# Editing a minibinder against a bacterial four-helix bundle protein

Target sequence: MQTQNNKKKDIKQRTFEFSLKIIQFISKLPSQKIYWSLGDQLLRSGTGIGANIIEGQGSSSKKEFINFIRIAFKSAKETEYWLKLFKESKLTTNSELDILVQESIEITKILNSSILTLKANNK

Starting binder: QRKGYFKKIASRFISIISERIKGNKEAKELVTEYKNEDLSDDIEENLDKLKDFFEKLMAILSK

Folding the sequences together gives this model.
């Protein structure tokens, strides 16, 4: 059982898997304009989390890396907003919404903790 | 119509990734290869292709 010891997933892998779940969620939305407009915002912010972490891998300094993690954190907060908007507006009853909301919150917590740790070591 | 919906979403995703790749020629070539219509009408097949893209991208970037 690969999860019995609860090895922590790499944040790069975790945010990529989240991006795939976002893509799957949006792909199941009706094609009407309201769904496309909100879905596009969610797509940009939700997949942007991992995209900024990936961009940060090319950083030449800790300060530059921290800035990319902050941008990813901002994207995670925006994603949480769009997901809650879908949920509260009842535009969809997709059962994956609660899972996505929970995951966005967990990703946000991980990114915040990473920022605090990185800043504590920066003097 | 419906057949192109997922392709449109995936294309947006690839563009978002492309904006975040800087100064890495090999990564840009991978993105270009994937953008050139490697996607099908089958949602699950396309998700598998995106997973493959990510694994290859991470291998390039971890160099």
């Amino acid at each position: 059982m690969q999860t019995q010891n609860n090895k922590k997933k790499d944040i790069k892998q975790r945010t990529f898997e989240f991006s795939l779940k976002i893509i799957q969620f949006i792909s199941k939305l009706p094609s009407q304009k309201i769904y496309w407009s909100l879905g596009d915002q969610l797509l940009r912010s939700g997949t942007g989390i991992g995209a900024n972490i990936i961009e940060g891998q090319g950083s030449s300094s800790k300060k530059e890396f921290i800035n990319f993690i902050r941008i990813a954190f901002k994207s995670a907060k925006e994603t949480e907003y769009w997901l809650k908007l879908f949920k509260e507006s009842k535009l969809t009853t997709n059962s994956e919404l609660d899972i996505l909301v929970q995951e966005s919150i967990e990703i946000t917590k991980i990114l915040n903790s990473s920022i605090l740790t990185l800043k504590a070591n920066n003097k | 119509q419906r057949k192109g919906y997922f392709k449109k979403i995936a294309s947006r995703f690839i563009s978002i990734i492309s904006e975040r790749i800087k100064g890495n020629k090999e990564a840009k070539e991978l993105v270009t290869e994937y953008k050139n219509e490697d996607l099908s009408d089958d949602i699950e097949e396309n998700l598998d292709k995106l997973k493959d893209f990510f694994e290859k991208l991470m291998a390039i970037l971890s160099k």

Every structure and outcome here reflects a prediction model's view of the interface, not a laboratory measurement.

## R12->Q and M58->E

Binder R12, in helix 1, forms a salt bridge with target D40 and rests on L43, near R44. Binder M58, in helix 3, touches target K12 and I54. Built from the starting design, this mutant is predicted to be the weaker binder. It has no reliable placement, perhaps because it loses both an ion pair and a nonpolar contact.

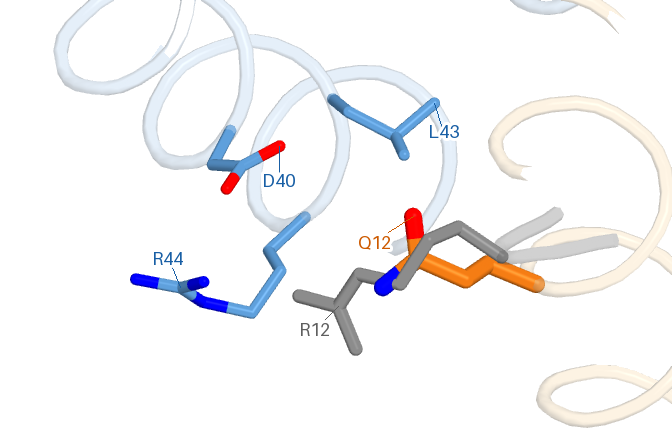
R12->Q beside target D40, L43 and R44, with the old side chain gray, the new one orange and target residues blue. The close-ups each come from a single predicted structure, whose polar contacts are dashed; the description keeps to bonds found in a majority of the models.

## R20->V and L50->I

Binder R20 lies against target A51 and E55, and binder L50 against target L20. The mutant's computed binding falls below the starting design's. V20 adds target N52, I50 shifts to target I23, and new hydrogen bonds form elsewhere. Binder I9, however, loses target I23 and L43, which may outweigh those gains.

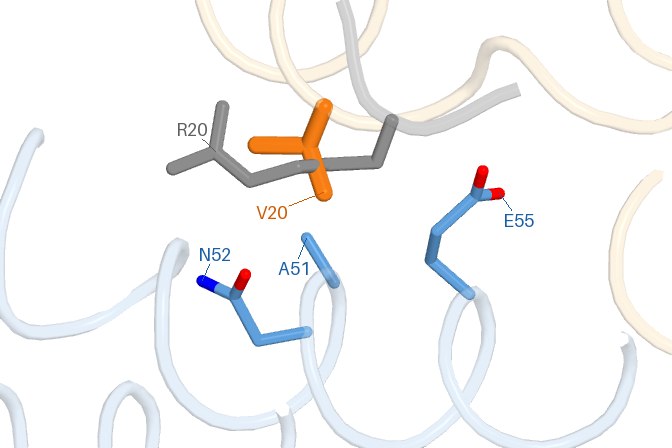
R20->V with target A51, N52 and E55.

## R20->H and S62->D

Binder R20 touches target A51 and E55, while S62, near the binder's C-terminus, has no lasting contact. With these edits, predicted binding improves. H20 adds target N52, and D62 forms a salt bridge with target K12, plausibly anchoring helix 3. Either could be responsible, and both carry forward.

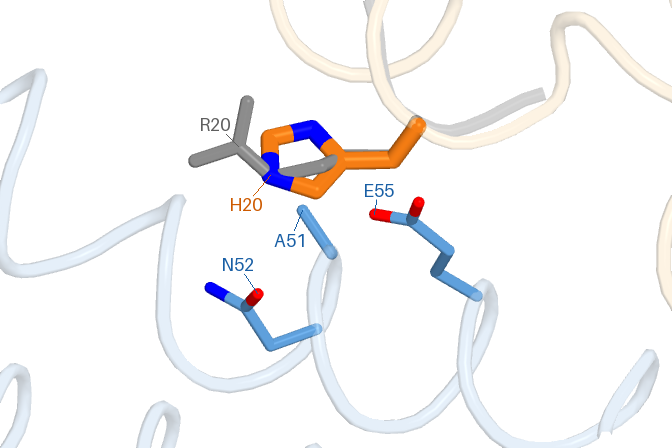
R20->H with target A51, N52 and E55.

## R2->S and I16->K

Binder R2 hydrogen-bonds to the backbone of target S27 and L29. Binder I16 grazes target L43, R44, T47 and A51. Built from the best design so far, this mutant is predicted to bind far more weakly. No dependable complex emerges. Serine is probably too short for those bonds, and lysine may repel target R44.

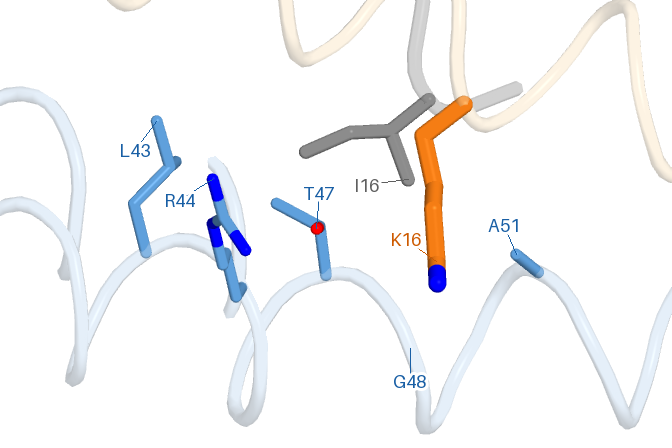
I16->K with target L43, R44, T47, G48 and A51.

## Y5->T and I9->S

Binder Y5 rests on target S27 and W36, and binder I9 on target I23, I26, S27, W36 and L43. Modelled binding is weaker than for the best design so far. T5 only brushes target I26 and S27, S9 keeps just target L43, and binder K8 loses W36. These small polar residues likely leave a hydrophobic patch uncovered.

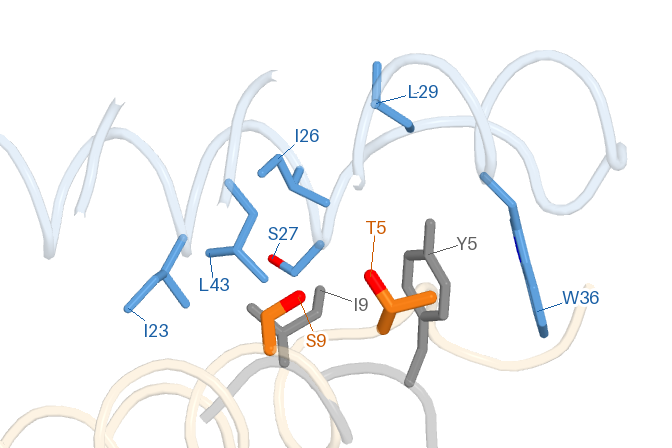
I9->S and Y5->T with target I23, I26, S27, L29, W36 and L43.

## I17->W and K51->F

Binder I17 touches target A51, and binder K51 touches target L20. With these edits, predicted binding weakens sharply. The model cannot settle on a pose. The rigid rings may not fit where the helices meet the target.

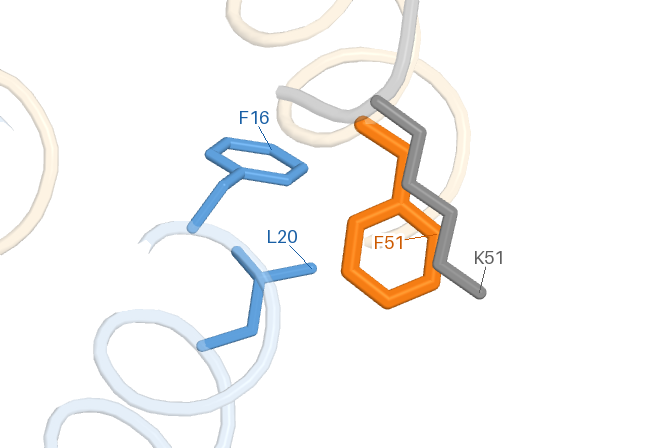
K51->F, overlaid on the earlier design's pose, with target F16 and L20.

## F13->M and L57->F

Binder F13 sits among target F16, S19, I23 and T47, while binder L57 skims target I54. This mutant is expected to be a much weaker binder than the best design so far. Its placement is uncertain. Flexible methionine may fill the central site poorly, or F57 may crowd its neighbors.

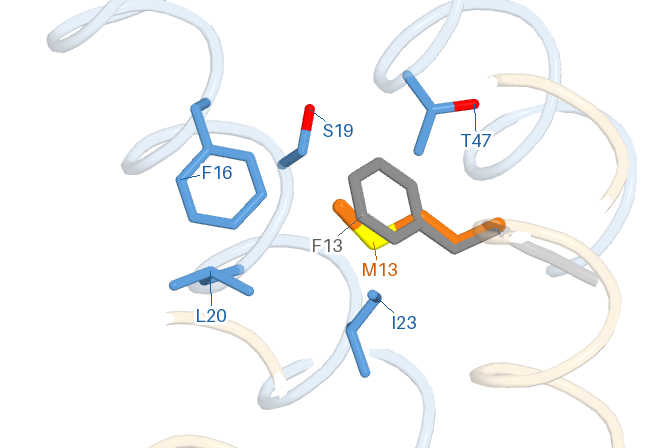
F13->M with target F16, S19, L20, I23 and T47.

## H20->N and L61->I

Binder H20 contacts target A51, N52 and E55, and binder L61 contacts target I54. Computed binding falls far below that of the best design so far. No reliable pose remains. Asparagine lacks histidine's ring surface and isoleucine branches closer to the backbone, so either could spoil the fit.

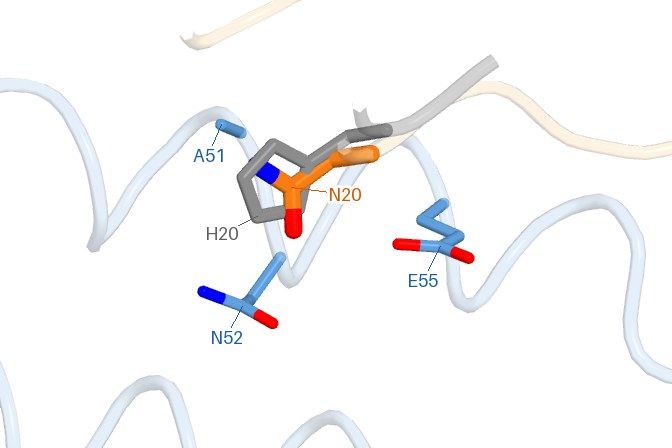
H20->N with target A51, N52 and E55.

## F6->T and F54->L

Binder F6 covers target I23 and S27, and binder F54 covers target Q13 and F16. With these edits, predicted binding weakens. T6 makes no lasting contact, L54 touches target F16 and L20, and binder F13 loses target F16. Binder L47 and L50 move onto target I23, suggesting a repacking that fails to replace the lost surface.

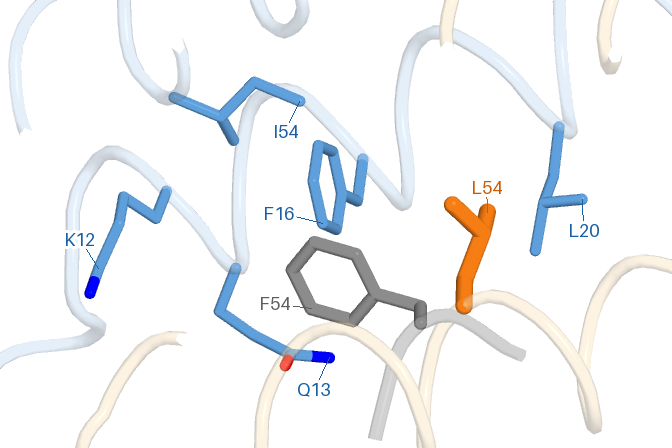
F54->L with target K12, Q13, F16, L20 and I54.

## K8->H and I17->R

Binder K8 leans on target W36, and binder I17 on target A51. The mutant is predicted to bind far more weakly than the best design so far. It finds no convincing placement. A long, charged arginine probably suits the small nonpolar A51 poorly, though H8 may contribute.

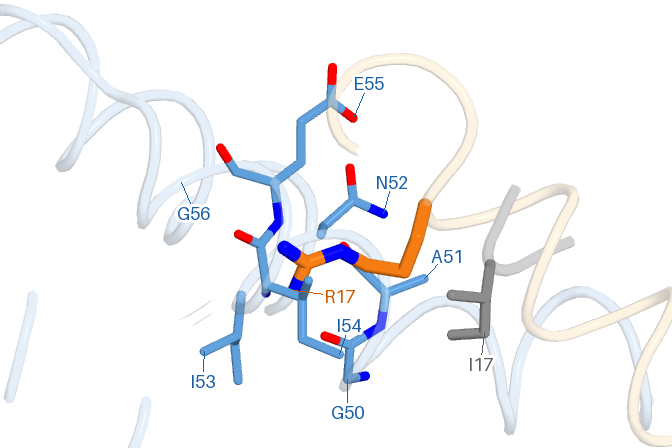
I17->R, overlaid on the earlier design's pose, with target G50 through G56.

## Y5->K and I43->V

Binder Y5 rests on target S27 and W36, while binder I43 grazes target S27. Modelled binding is stronger than for the best design so far. K5 keeps S27 and hydrogen-bonds to the backbone of target I26 and L29. Binder F6 gains target Q24, binder R2 loses its bond to L29, and V43 makes no steady contact. Lysine's amine plausibly caps the exposed carbonyls at the end of the target helix. Both edits carry forward.

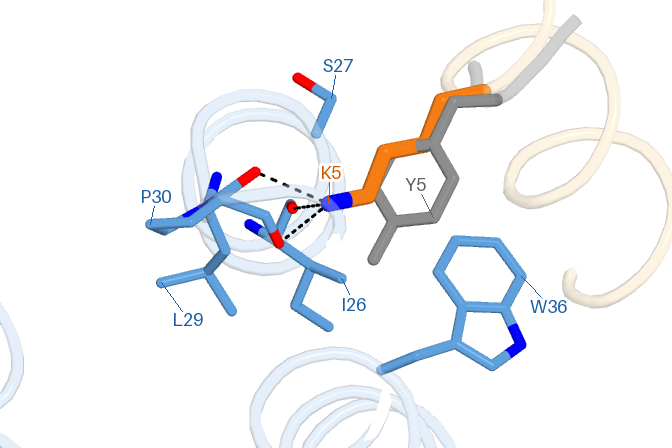
Y5->K with target I26, S27, L29, P30 and W36.

## K5->I and H20->R

Binder K5 bonds to the backbone of target I26 and L29. Binder H20 touches target A51 and hydrogen-bonds to E55. With these edits, predicted binding weakens greatly. I5 moves to target S31 and W36, and binder F6 loses target Q24. R20 forms a salt bridge with E55, which apparently cannot offset the lost bonds.

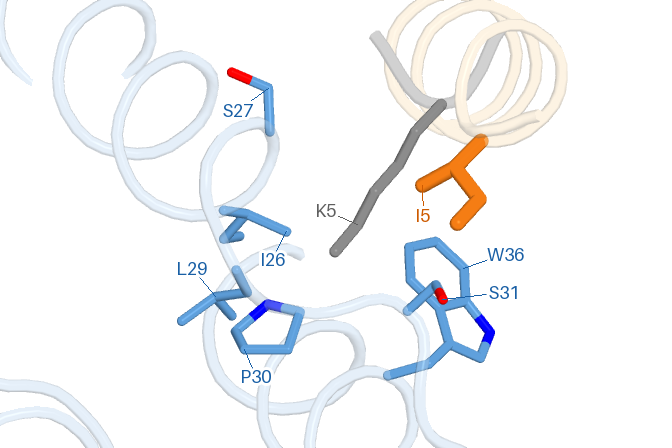
K5->I with target I26, S27, L29, P30, S31 and W36.

## I16->V and D62->N

Binder I16 lightly touches target L43, R44, T47 and A51, and binder D62 pairs with target K12. This mutant is expected to bind much more weakly than the best design so far. Its pose is unresolved. Both edits are conservative, but neutral asparagine cannot keep the salt bridge, and valine offers less surface.

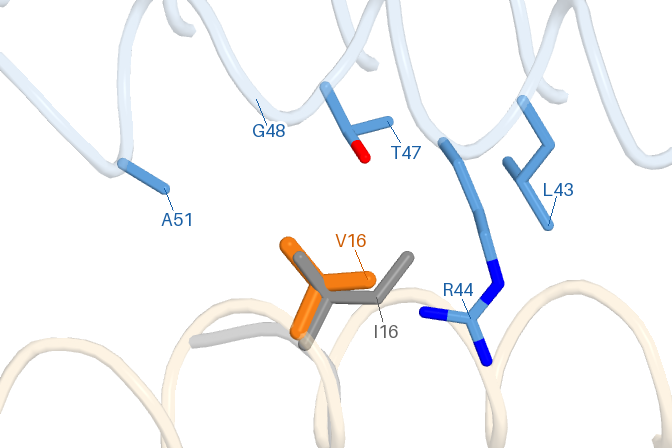
I16->V with target L43, R44, T47, G48 and A51.

## I16->T and I17->Y

Binder I16 skims the target from L43 to A51, and binder I17 rests on A51. Computed binding is far weaker than for the best design so far. No trustworthy complex forms. Every replacement at either position has fared badly, suggesting that isoleucine's shape matters, although none was tested alone.

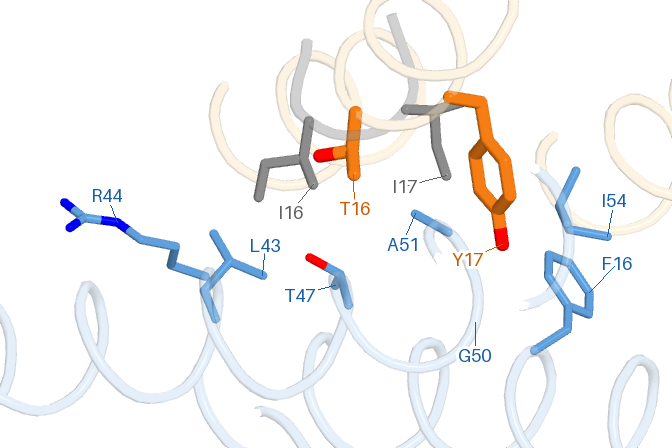
I17->Y and I16->T with target F16, L43, R44, T47, G50, A51 and I54.

## H20->R and K51->Q

Binder H20 contacts target A51 and E55, and binder K51 lies across target F16 and L20. With these edits, predicted binding drops steeply. R20 gains a salt bridge with E55 and a hydrogen bond to target N52, while Q51 only brushes F16 and L20. The contacts hardly explain so large a drop, but both returns to arginine have now accompanied one.

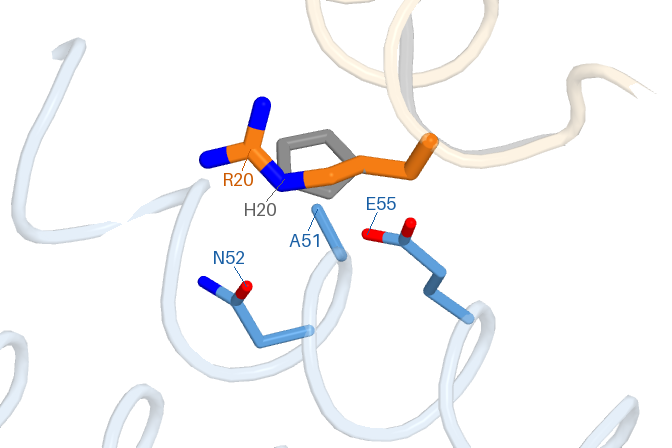
H20->R with target A51, N52 and E55.

## L47->V and F54->Y

Binder L47 touches target L20 and Q24, and binder F54 touches target K12, Q13 and F16. The mutant is predicted to be neither stronger nor weaker than the best design so far. V47 loses L20, while Y54 hydrogen-bonds to the backbone of target K12 and Q13. Gain and loss may cancel, and neither edit is kept.

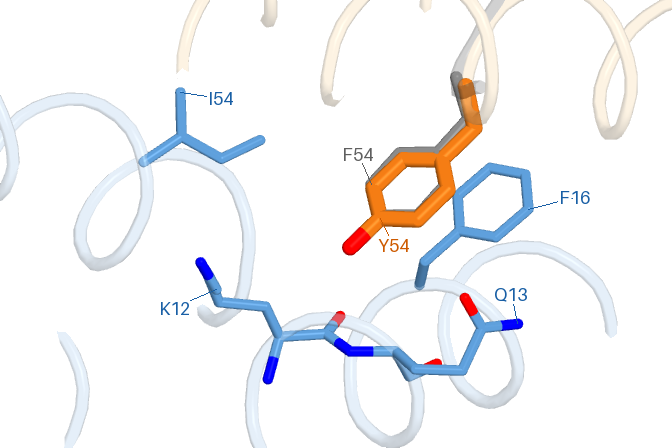
F54->Y with target K12, Q13, F16 and I54.

## K5->L and L50->N

Binder K5 bonds to the backbone of target I26 and L29, and binder L50 meets target L20. Modelled binding is far below that of the best design so far. The placement is unreliable. Leucine cannot donate lysine's hydrogen bonds, and polar asparagine is likely a poor partner for L20.

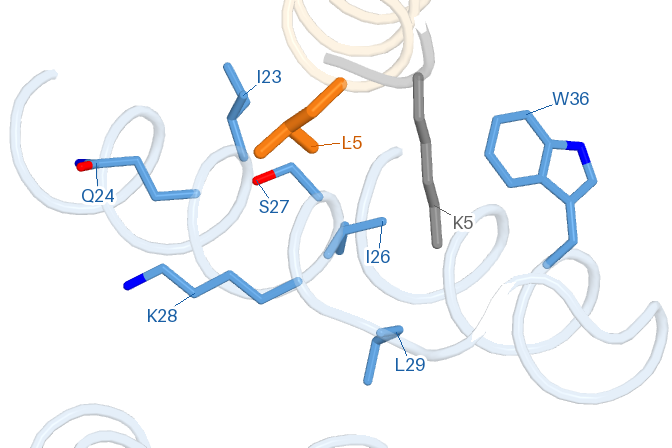
K5->L, overlaid on the earlier design's pose, with target I23, Q24, I26, S27, K28, L29 and W36.

## I9->L and L50->G

Binder I9 fits among target I23, I26, S27 and L43, and binder L50 touches target L20. With these edits, predicted binding weakens severely. No clear pose results. Glycine removes a nonpolar contact and may destabilize helix 3, obscuring the effect of L9.

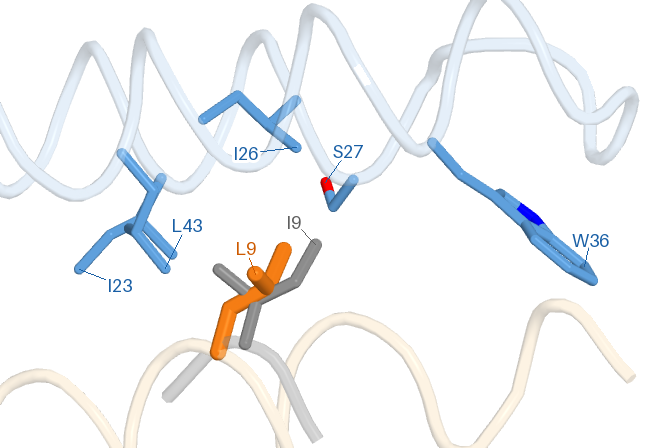
I9->L with target I23, I26, S27, W36 and L43.

## F54->K and M58->F

Binder F54 touches target K12, Q13 and F16, and binder M58 touches target I54. Built from the best design so far, this mutant is predicted to be the stronger binder. F58 spans all these target residues, while K54 keeps F16 and hydrogen-bonds to Q13. Binder D62 gains a hydrogen bond to target Q57, and binder K51 loses F16. The ring, one helical turn along, seems to cover the patch more fully. Both edits are kept.

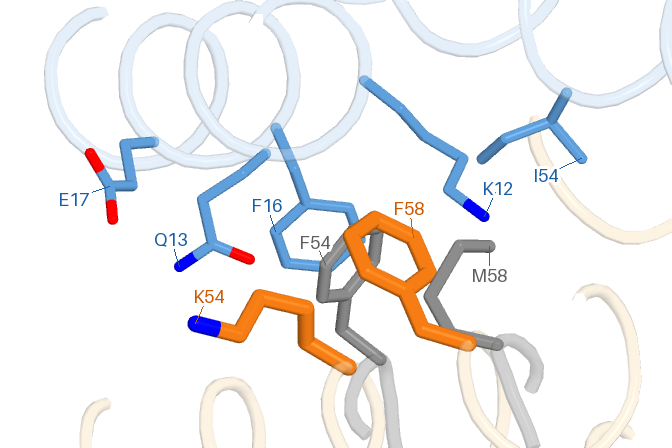
F54->K and M58->F with target K12, Q13, F16, E17 and I54.

## What this target wants from a binder

The best design overall carries Y5->K, R20->H, I43->V, F54->K, M58->F and S62->D. Its modelled interface is confident, and its predicted binding far exceeds the starting design's.

Final binder: QRKGKFKKIASRFISIISEHIKGNKEAKELVTEYKNEDLSDDVEENLDKLKDFKEKLFAILDK

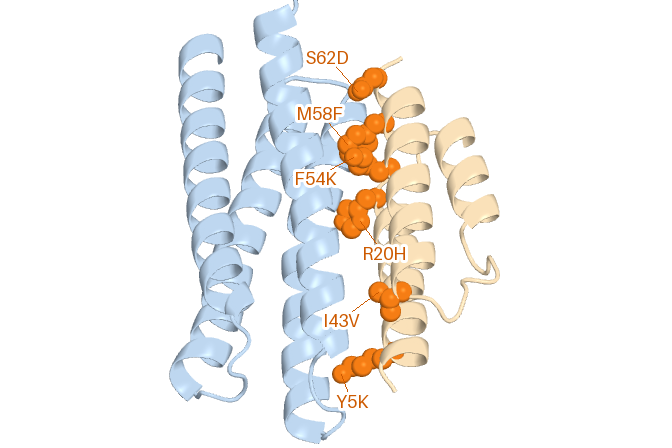
The final complex, with the target pale blue, the binder pale orange and side chains that differ from the start as orange spheres.

Since edits came in pairs, single-position preferences are inferences. The predictions favor a nonpolar center: binder F6, I9 and F13 around target I23, binder I16 and I17 near target A51, binder L50 on target L20, and binder F58 across target F16 and I54.

Around it, they favor well-placed polar groups. Binder K5 reaches the backbone of target I26 and L29, binder R12 pairs with target D40, and binder H20 lies by target N52 and E55. Binder K54, alongside F58, bonds to target Q13, and binder D62 pairs with target K12.

They disfavor small or polar replacements in the center, bulky residues at binder position 17, aliphatic residues at 5 and loss of the charge at 62. They also favor histidine over arginine at binder position 20, even where arginine adds a salt bridge.